# A minibinder on the helical face of a Rap1a domain

The surface covered in this study belongs to a Rap1a immunity protein domain-containing protein from Hoeflea marina. It is largely helical, mixing aromatic and aliphatic side chains with acidic ones, and is bordered by loops.

Target sequence: MWKLAGMVLALVFSVGAAEEPKVTVGEWLTSMDQSEQEIWFAISGKSLDAANEYLKFKSQPPLFCIPPELDFNGTRYRSLFIELIKQHPEIASKDATEFEPFLLIALRNAFQCPSSK

Starting minibinder, 73 residues: MDLELSKDEREILKDFEKLKHYFFYLNDPKEIKEILSDPDSAIKFFKKIQNNPDIGIDDEIFFYFMKPLKYIR

Structure prediction before any mutation:
């Protein structure tokens, strides 16, 4: 039941499934003010931190290593993502649902984990 | 710069991406902020995600997903 309601909400932002224009990363970002953007980046950034903690629990290397003295929040996650778009403008044309993978790429590139030298 | 995730990275993120997908469906950030600002609304919302058979989230992954979201204001 609620799943059908969620699909109806998705149709508000896009047209049908197979051949419809997608909401791009750029369009998604410009549909919100900065405060709204920062909420989404806080959710996504903390979700990626959760993936790191899950990997540590499984004794696997984390995906990225933010220094513990940095307190990353939605403002900082957003700034990192926007910096990635500036370096790679083609990201703005990707499907908006891809923003979390690109946020992970930005984090991985900015905060590489200490390697086994 | 490497702009692609490895196969292993994508596998690890699959279940977390499903949870993000549900946030995106409800994805008016104002609505998400309202849901997360009230503890009872947040618990109800996440129980819907946890109990949704279409998502099929491992309980350990859901637990780690929930930890950081408790502190978003």
């Amino acid at each position: 039941m609620w799943k059908l309601a969620g699909m109806v909400l998705a149709l508000v932002f896009s047209v049908g499934a197979a051949e419809e224009p997608k909401v791009t990363v750029g369009e998604w970002l410009t549909s919100m003010d900065q405060s709204e953007q920062e909420i989404w980046f806080a959710i996504s950034g903390k979700s990626l931190d959760a993936a790191n903690e899950y990997l540590k629990f499984k004794s696997q290397p984390p995906l990225f290593c933010i220094p513990p003295e940095l307190d990353f929040n939605g403002t900082r996650y957003r700034s990192l993502f926007i910096e990635l778009i500036k370096q790679h403008p083609e990201i703005a044309s990707k499907d908006a649902t891809e923003f979390e993978p690109f946020l992970l790429i930005a984090l991985r590139n900015a905060f590489q984990c200490p390697s086994s030298k | 710069m490497d702009l692609e995730l490895s196969k292993d990275e994508r596998e690890i993120l699959k279940d977390f991406e499903k949870l993000k997908h549900y946030f995106f469906y409800l994805n008016d950030p104002k609505e998400i902020k309202e849901i997360l600002s009230d503890p009872d609304s947040a618990i109800k919302f996440f129980k819907k995600i946890q109990n949704n058979p279409d998502i099929g989230i491992d309980d350990e992954i859901f637990f780690y997903f929930m930890k950081p979201l408790k502190y978003i204001r």

All structures and binding effects here were computed and would need experiments to confirm them. Each round changed the template, meaning the best design so far. The starting design had no reliably modelled pose on the target.

## Round 1: E9A/I12K/F16L

With E9A/I12K/F16L in place, the binder was predicted to bind worse. All three changes lay in its first helix, but neither design had a dependable pose, so contacts could not explain the loss.

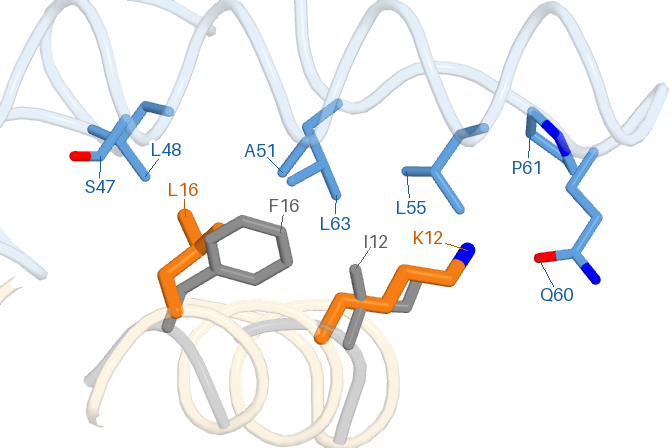
F16L and I12K near target Ser47, Leu48, Ala51 and Leu55, with old side chains gray, new ones orange and target residues blue. Dashes in these pictures mark polar contacts in a single prediction; the discussion ignores those that don't recur across predictions.

## Round 2: E9Q/N27G/P68Y

The binder with E9Q/N27G/P68Y was predicted to outbind the template by far, and replaced it. A defined pose emerged. Gln9, in helix 1, lay against target Leu55 and Leu63 and hydrogen-bonded to the backbone of Pro61 and Pro62. Tyr68, in helix 4, covered target Asp49, Ala50 and Glu53, while the loop residue Gly27 only grazed target Trp2. A neutral amide can donate hydrogen bonds where glutamate cannot, and removing proline may have steadied helix 4, though neither effect was isolated.

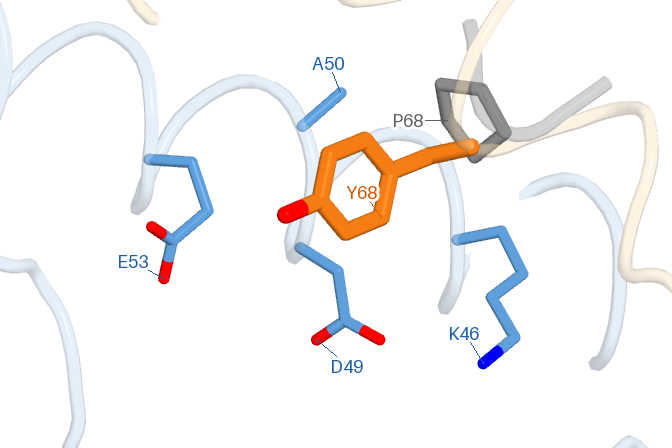
P68Y beside target Lys46, Asp49, Ala50 and Glu53.

## Round 3: I12K/Y64F/R73T

When I12K/Y64F/R73T was applied, predicted binding weakened. Binder Ile12 had touched target Tyr54 and Leu55, whereas lysine kept only Leu55. Phe64 preserved the tyrosine's contacts, but Thr73 gave up the terminal salt bridge to target Asp71. Binder Lys30 also lost target Asp33, and a new bridge from binder Glu60 to target Lys58 apparently did not compensate.

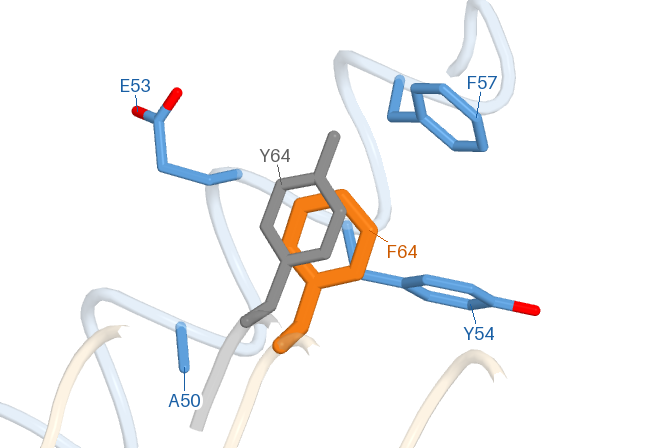
Y64F beside target Glu53, Tyr54 and Phe57.

## Round 4: K30R/Y64I/L69M

In terms of predicted binding, K30R/Y64I/L69M was a step backward. The pose shifted, and all three positions lost steady contact: position 30 with target Asp33 and Glu36, 64 with Glu53, Tyr54 and Phe57, and 69 with Lys46 and Ser47. Isoleucine may have been a poor substitute for the broad ring at 64, but the movement obscured individual effects.

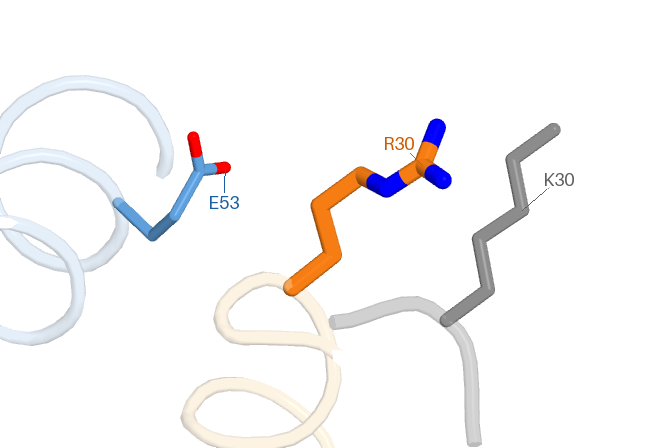
K30R with target Glu53, the old binder laid onto the new pose.

## Round 5: L5Q/P29A/F65G

Benchmarked against the template, L5Q/P29A/F65G ranked far lower for predicted binding, and no reliable pose remained. Binder Leu5 had only brushed the target, Pro29 in helix 2 had rested on target Ile39 and Trp40, and Phe65 on Ser47. The changes removed nonpolar surface, and glycine may also have loosened helix 4.

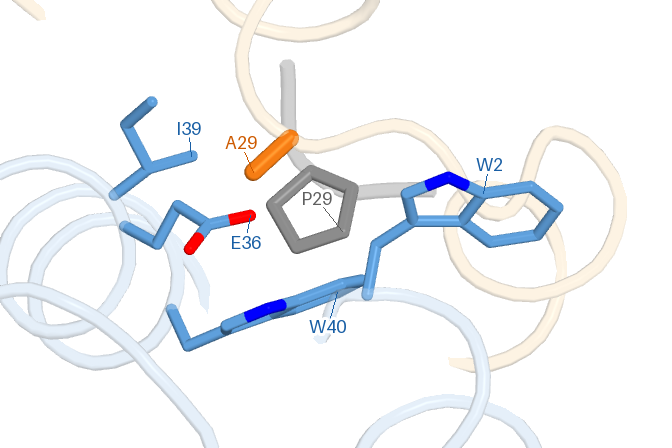
P29A near target Glu36, Ile39 and Trp40.

## Round 6: I12V/F16L/K33L

With I12V/F16L/K33L, the modelled binder plausibly bound worse. Val12 kept target Tyr54 and Leu55 and added Ala51. Binder Phe16 had spanned target Ala50, Ala51 and Tyr54, with a backbone hydrogen bond to Ser47; leucine instead touched Ser47 and Leu48. Leu33 lost target Ile39. Both variants carrying F16L had now fallen short, suggesting that a flat ring suited the small alanines.

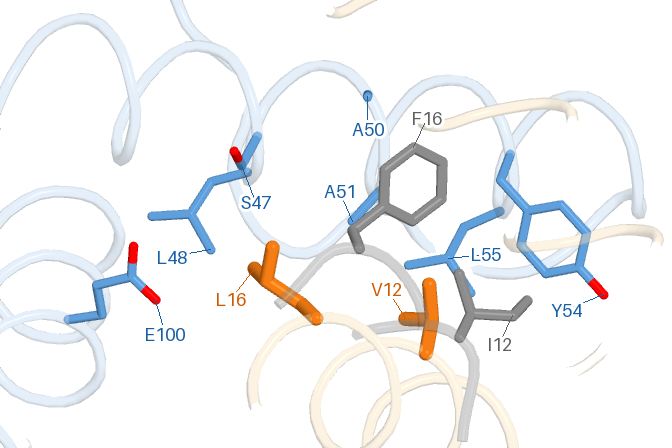
F16L and I12V near target Ser47, Ala50, Ala51, Tyr54 and Leu55.

## Round 7: Q9R/I61M

The binder with Q9R/I61M was predicted to underperform the template badly, and its pose became uncertain. Arginine may have been too long for the niche where Gln9 met the target's Pro61 and Pro62 backbone. Methionine, however, also replaced the branched Ile61 against target Tyr54, so either could have been responsible.

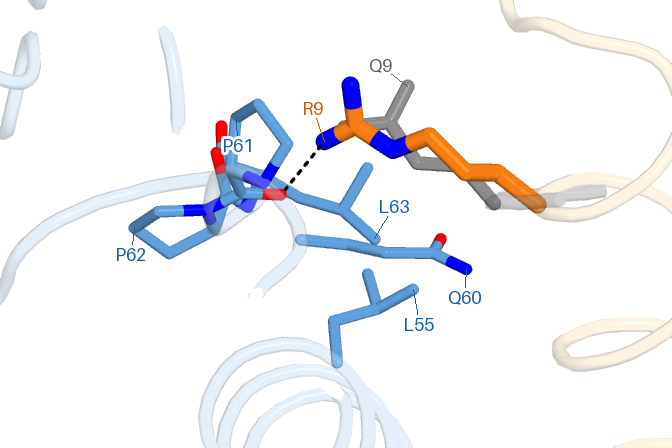
Q9R near target Leu55, Pro61, Pro62 and Leu63.

## Round 8: F23V/L69M

With F23V/L69M applied, predicted binding strengthened, and both changes entered the template. Val23, in helix 1, still touched target Ile43 despite its smaller size. Met69, in helix 4, kept target Lys46 and Ser47 and also reached Ile43. The flexible methionine perhaps completed the nonpolar cover there, a fit it had not found in the shifted pose of round 4.

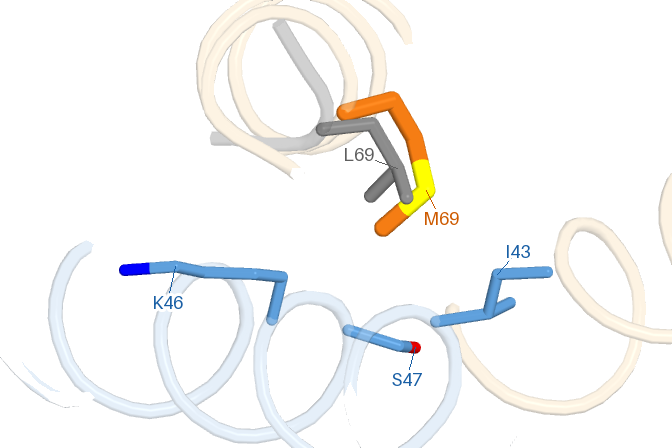
L69M beside target Ile43, Lys46 and Ser47.

## Round 9: F24Y/P29S

For predicted binding, F24Y/P29S was a setback. Tyr24 kept target Trp40 and Ile43 and added a hydrogen bond to Ser44. Ser29 gained one to target Glu36 but lost Ile39, and binder Asp8 lost its hydrogen bond to target Gln60. New polar bonds must repay the cost of displacing water, and these may not have done so.

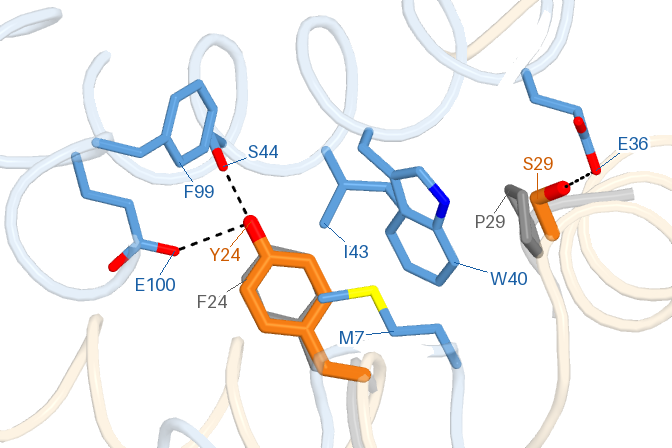
F24Y and P29S near target Glu36, Trp40, Ile43 and Ser44.

## Round 10: K30R/E60D/I61F

Measured by prediction against the template, K30R/E60D/I61F ranked far lower for binding. Arg30 bridged both target Asp33 and Glu36, where lysine had bridged only Asp33. In helix 4, the shorter Asp60 kept target Phe57 but lost Tyr54, which Phe61 still touched. Binder Lys20, Val23 and Ile32 lost packing too, suggesting a disturbance spreading across the interface.

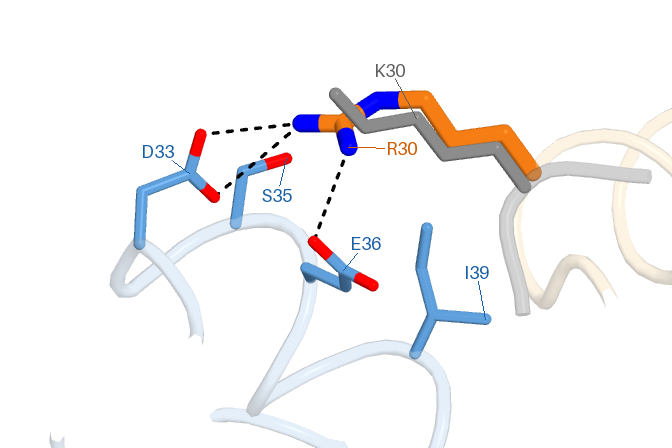
K30R near target Asp33, Ser35 and Glu36.

## Round 11: F65Q/Y68P

With F65Q/Y68P in place, the binder was expected to bind much worse, and it lacked a dependable pose. Glutamine replaced the ring on target Ser47, while proline removed the tyrosine covering target Lys46, Asp49, Ala50 and Glu53. Proline cannot donate a helical hydrogen bond, and the poorly placed starting design had also carried it here.

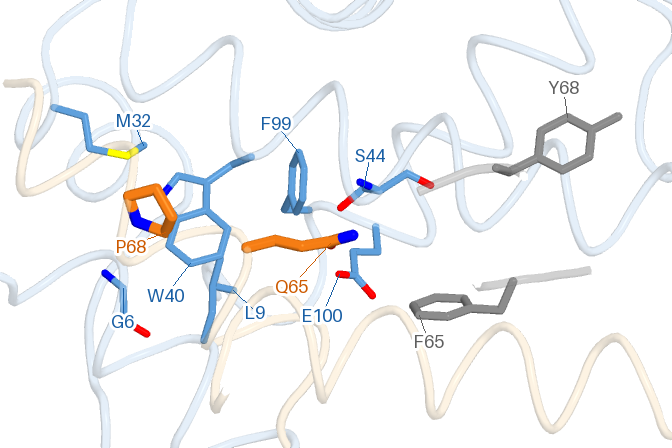
Y68P and F65Q laid onto the earlier pose, with target Trp40, Ser44, Phe99 and Glu100.

## Round 12: Q9A/L13D/V23K

The Q9A/L13D/V23K binder fell far short of the template in predicted binding, with no settled pose. Alanine could not reproduce the side-chain hydrogen bonding of Gln9. The other changes put charges near nonpolar target residues, Asp13 by Leu48, Leu63 and Leu104, and Lys23 by Ile43, where burial would probably be costly.

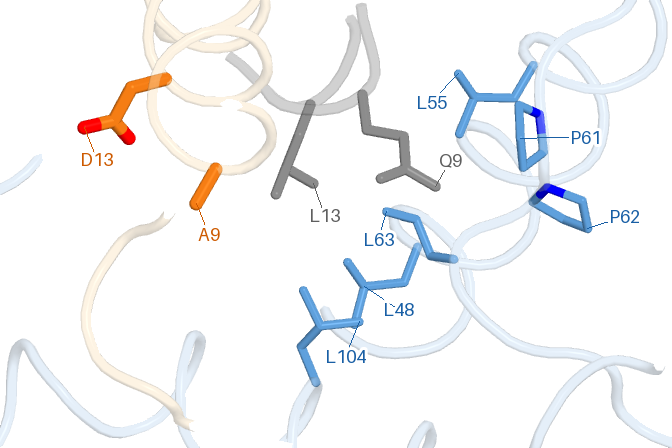
Q9A and L13D laid onto the earlier pose, near target Leu48, Leu55, Pro62 and Leu63.

## Round 13: E60R/F65I

Once E60R/F65I was applied, computed binding weakened sharply and the pose became unreliable. Binder Glu60 had lain on target Tyr54 and Phe57, and Phe65 on Ser47. Arginine may have been repelled by nearby target Lys58, while losing the ring at 65, as in rounds 5 and 11, may have unsettled helix 4.

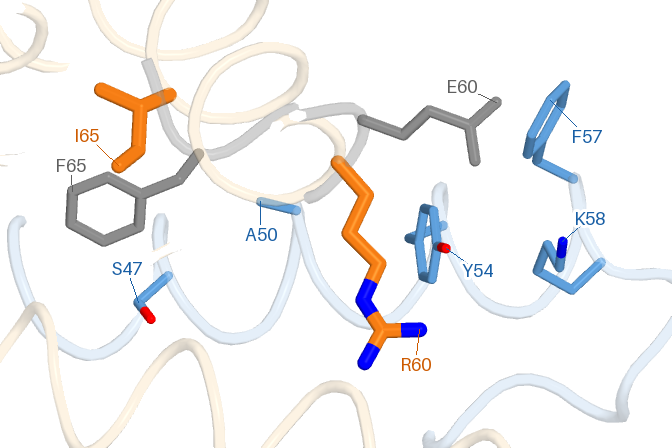
E60R and F65I laid onto the earlier pose, near target Ser47, Tyr54, Phe57 and Lys58.

## Round 14: M1P/F24K/K30R

In predicted binding, M1P/F24K/K30R was an improvement, and it became the template. Pro1 kept target His88 and Ile105 but shed methionine's other contacts. Lys24 stayed on target Trp40, gave up Ile43 and formed a salt bridge with Glu100. Arg30 bridged target Asp33 and Glu36 and hydrogen-bonded to Ser35. Better pairing with these acids plausibly outweighed the lost packing, which included binder Phe65 on target Ser47. Arg30 had appeared in two losing variants, so it was no guarantee alone.

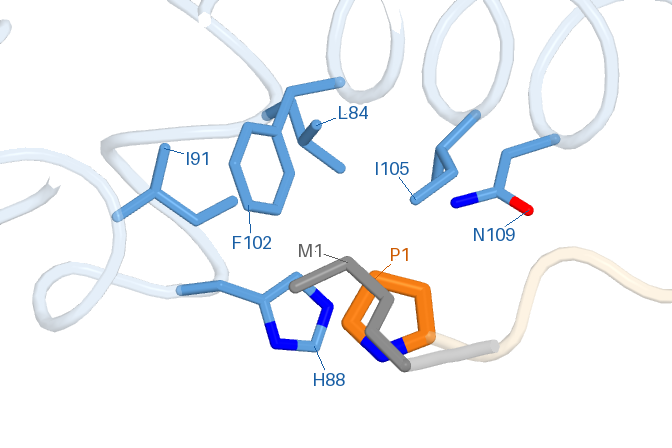
M1P near target Leu84, His88, Phe102 and Ile105.

## Round 15: E60D/I61F

Compared with the template, E60D/I61F ranked far lower for predicted binding, without a trustworthy pose. It shortened the binder side chain on target Phe57 and enlarged the one on Tyr54. The same pair had fared badly in round 10, suggesting that this aromatic patch required a close steric fit.

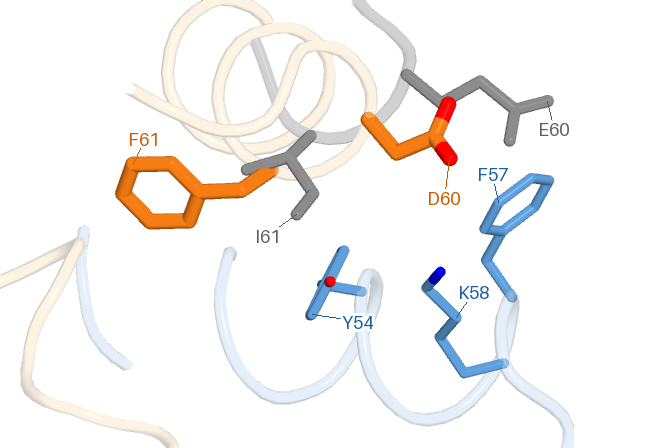
E60D and I61F beside target Tyr54, Phe57 and Lys58.

## Round 16: L13F/E60D

With L13F/E60D, the binder was predicted to bind far worse and could not be placed reliably. Binder Leu13 had touched target Leu63, where a ring may have been too bulky. Asp60, replacing the glutamate on target Phe57, again accompanied a large loss, though it was never tested alone.

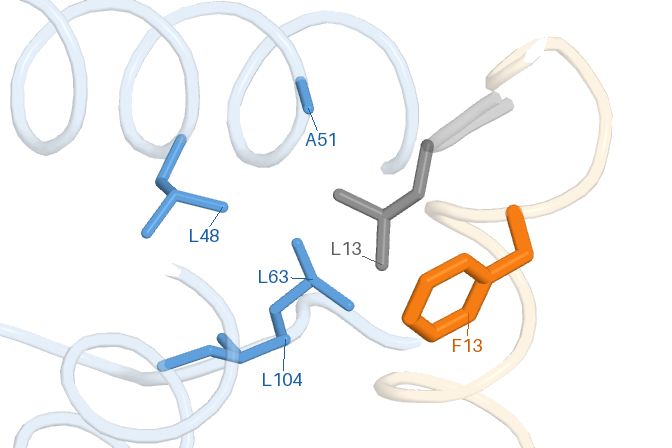
L13F laid onto the earlier pose, near target Leu48, Leu63 and Leu104.

## Round 17: E17L/Y25K/Y64I

The binder with E17L/Y25K/Y64I was predicted to trail the template by far, and no clear pose survived. Leu17 removed a charge that had been unfavorably close to target Glu100. However, the binder also surrendered Tyr25, on target Phe13, and Tyr64, on target Glu53, Tyr54 and Phe57. Losing those rings probably outweighed any electrostatic relief.

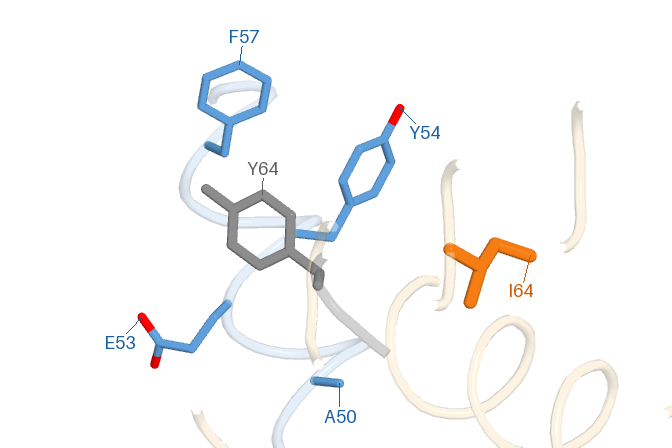
Y64I laid onto the earlier pose, near target Glu53, Tyr54 and Phe57.

## Round 18: I61F/I72L

When I61F/I72L was introduced, expected binding dropped steeply and the pose became doubtful. Binder Ile61 had met target Tyr54, and Ile72, in the terminal loop, had met target Ala42 and Ile43. Both replacements stayed hydrophobic, pointing to shape as the likely problem. Phe61 had now accompanied a large loss even with Glu60 intact.

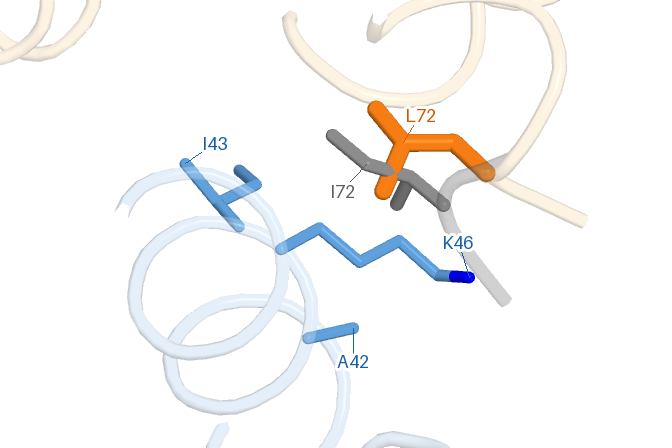
I72L beside target Ala42, Ile43 and Lys46.

## Round 19: L26I/R30N/I72L

For predicted binding, L26I/R30N/I72L was a long step backward, leaving no credible pose. Binder Leu26 had only skimmed target Trp2 and Leu4. The short, neutral Asn30 could not form arginine's salt bridges to target Asp33 and Glu36, a plausible cause, although Leu72 again altered the side chain facing target Ala42 and Ile43.

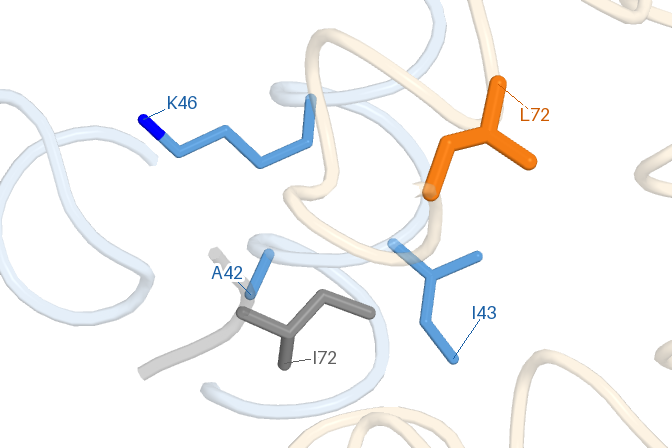
I72L laid onto the earlier pose, near target Ala42, Ile43 and Lys46.

## What the target wants from a binder

The best design came from round 14 and combined E9Q/N27G/P68Y, F23V/L69M and M1P/F24K/K30R. Its predicted binding far exceeded that of the start, and its interface was modelled with confidence.

Final sequence: PDLELSKDQREILKDFEKLKHYVKYLGDPREIKEILSDPDSAIKFFKKIQNNPDIGIDDEIFFYFMKYMKYIR

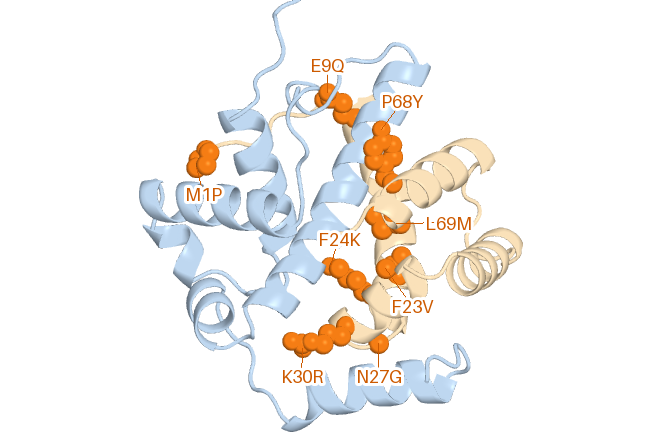
The final complex, with the target pale blue, the binder pale orange and side chains differing from the start as orange spheres.

Because changes always came in groups, single-position preferences remained inferences. The predictions favored close nonpolar cover of the target's central helix. Binder Phe16, Tyr64 and Tyr68 supplied rings over the stretch from Lys46 to Phe57, flanked by Ile12 and Ile61 on Tyr54. Binder Val23, Met69 and Ile72 surrounded target Ile43, and Pro29 rested on Ile39 and Trp40.

Around this core, they favored a neutral amide at binder position 9 for the target's Pro61 and Pro62 backbone, and long basic side chains facing acids: Lys20 and Lys24 for Glu100, and Arg30 for Asp33 and Glu36.

They disfavored proline or glycine in helix 4, charges at binder positions 12, 13 and 23, and losing the rings at 16, 64, 65 and 68. Even conservative substitutions for Glu60, Ile61 and Ile72 accompanied large predicted losses, suggesting that side-chain shape mattered as much as chemical class.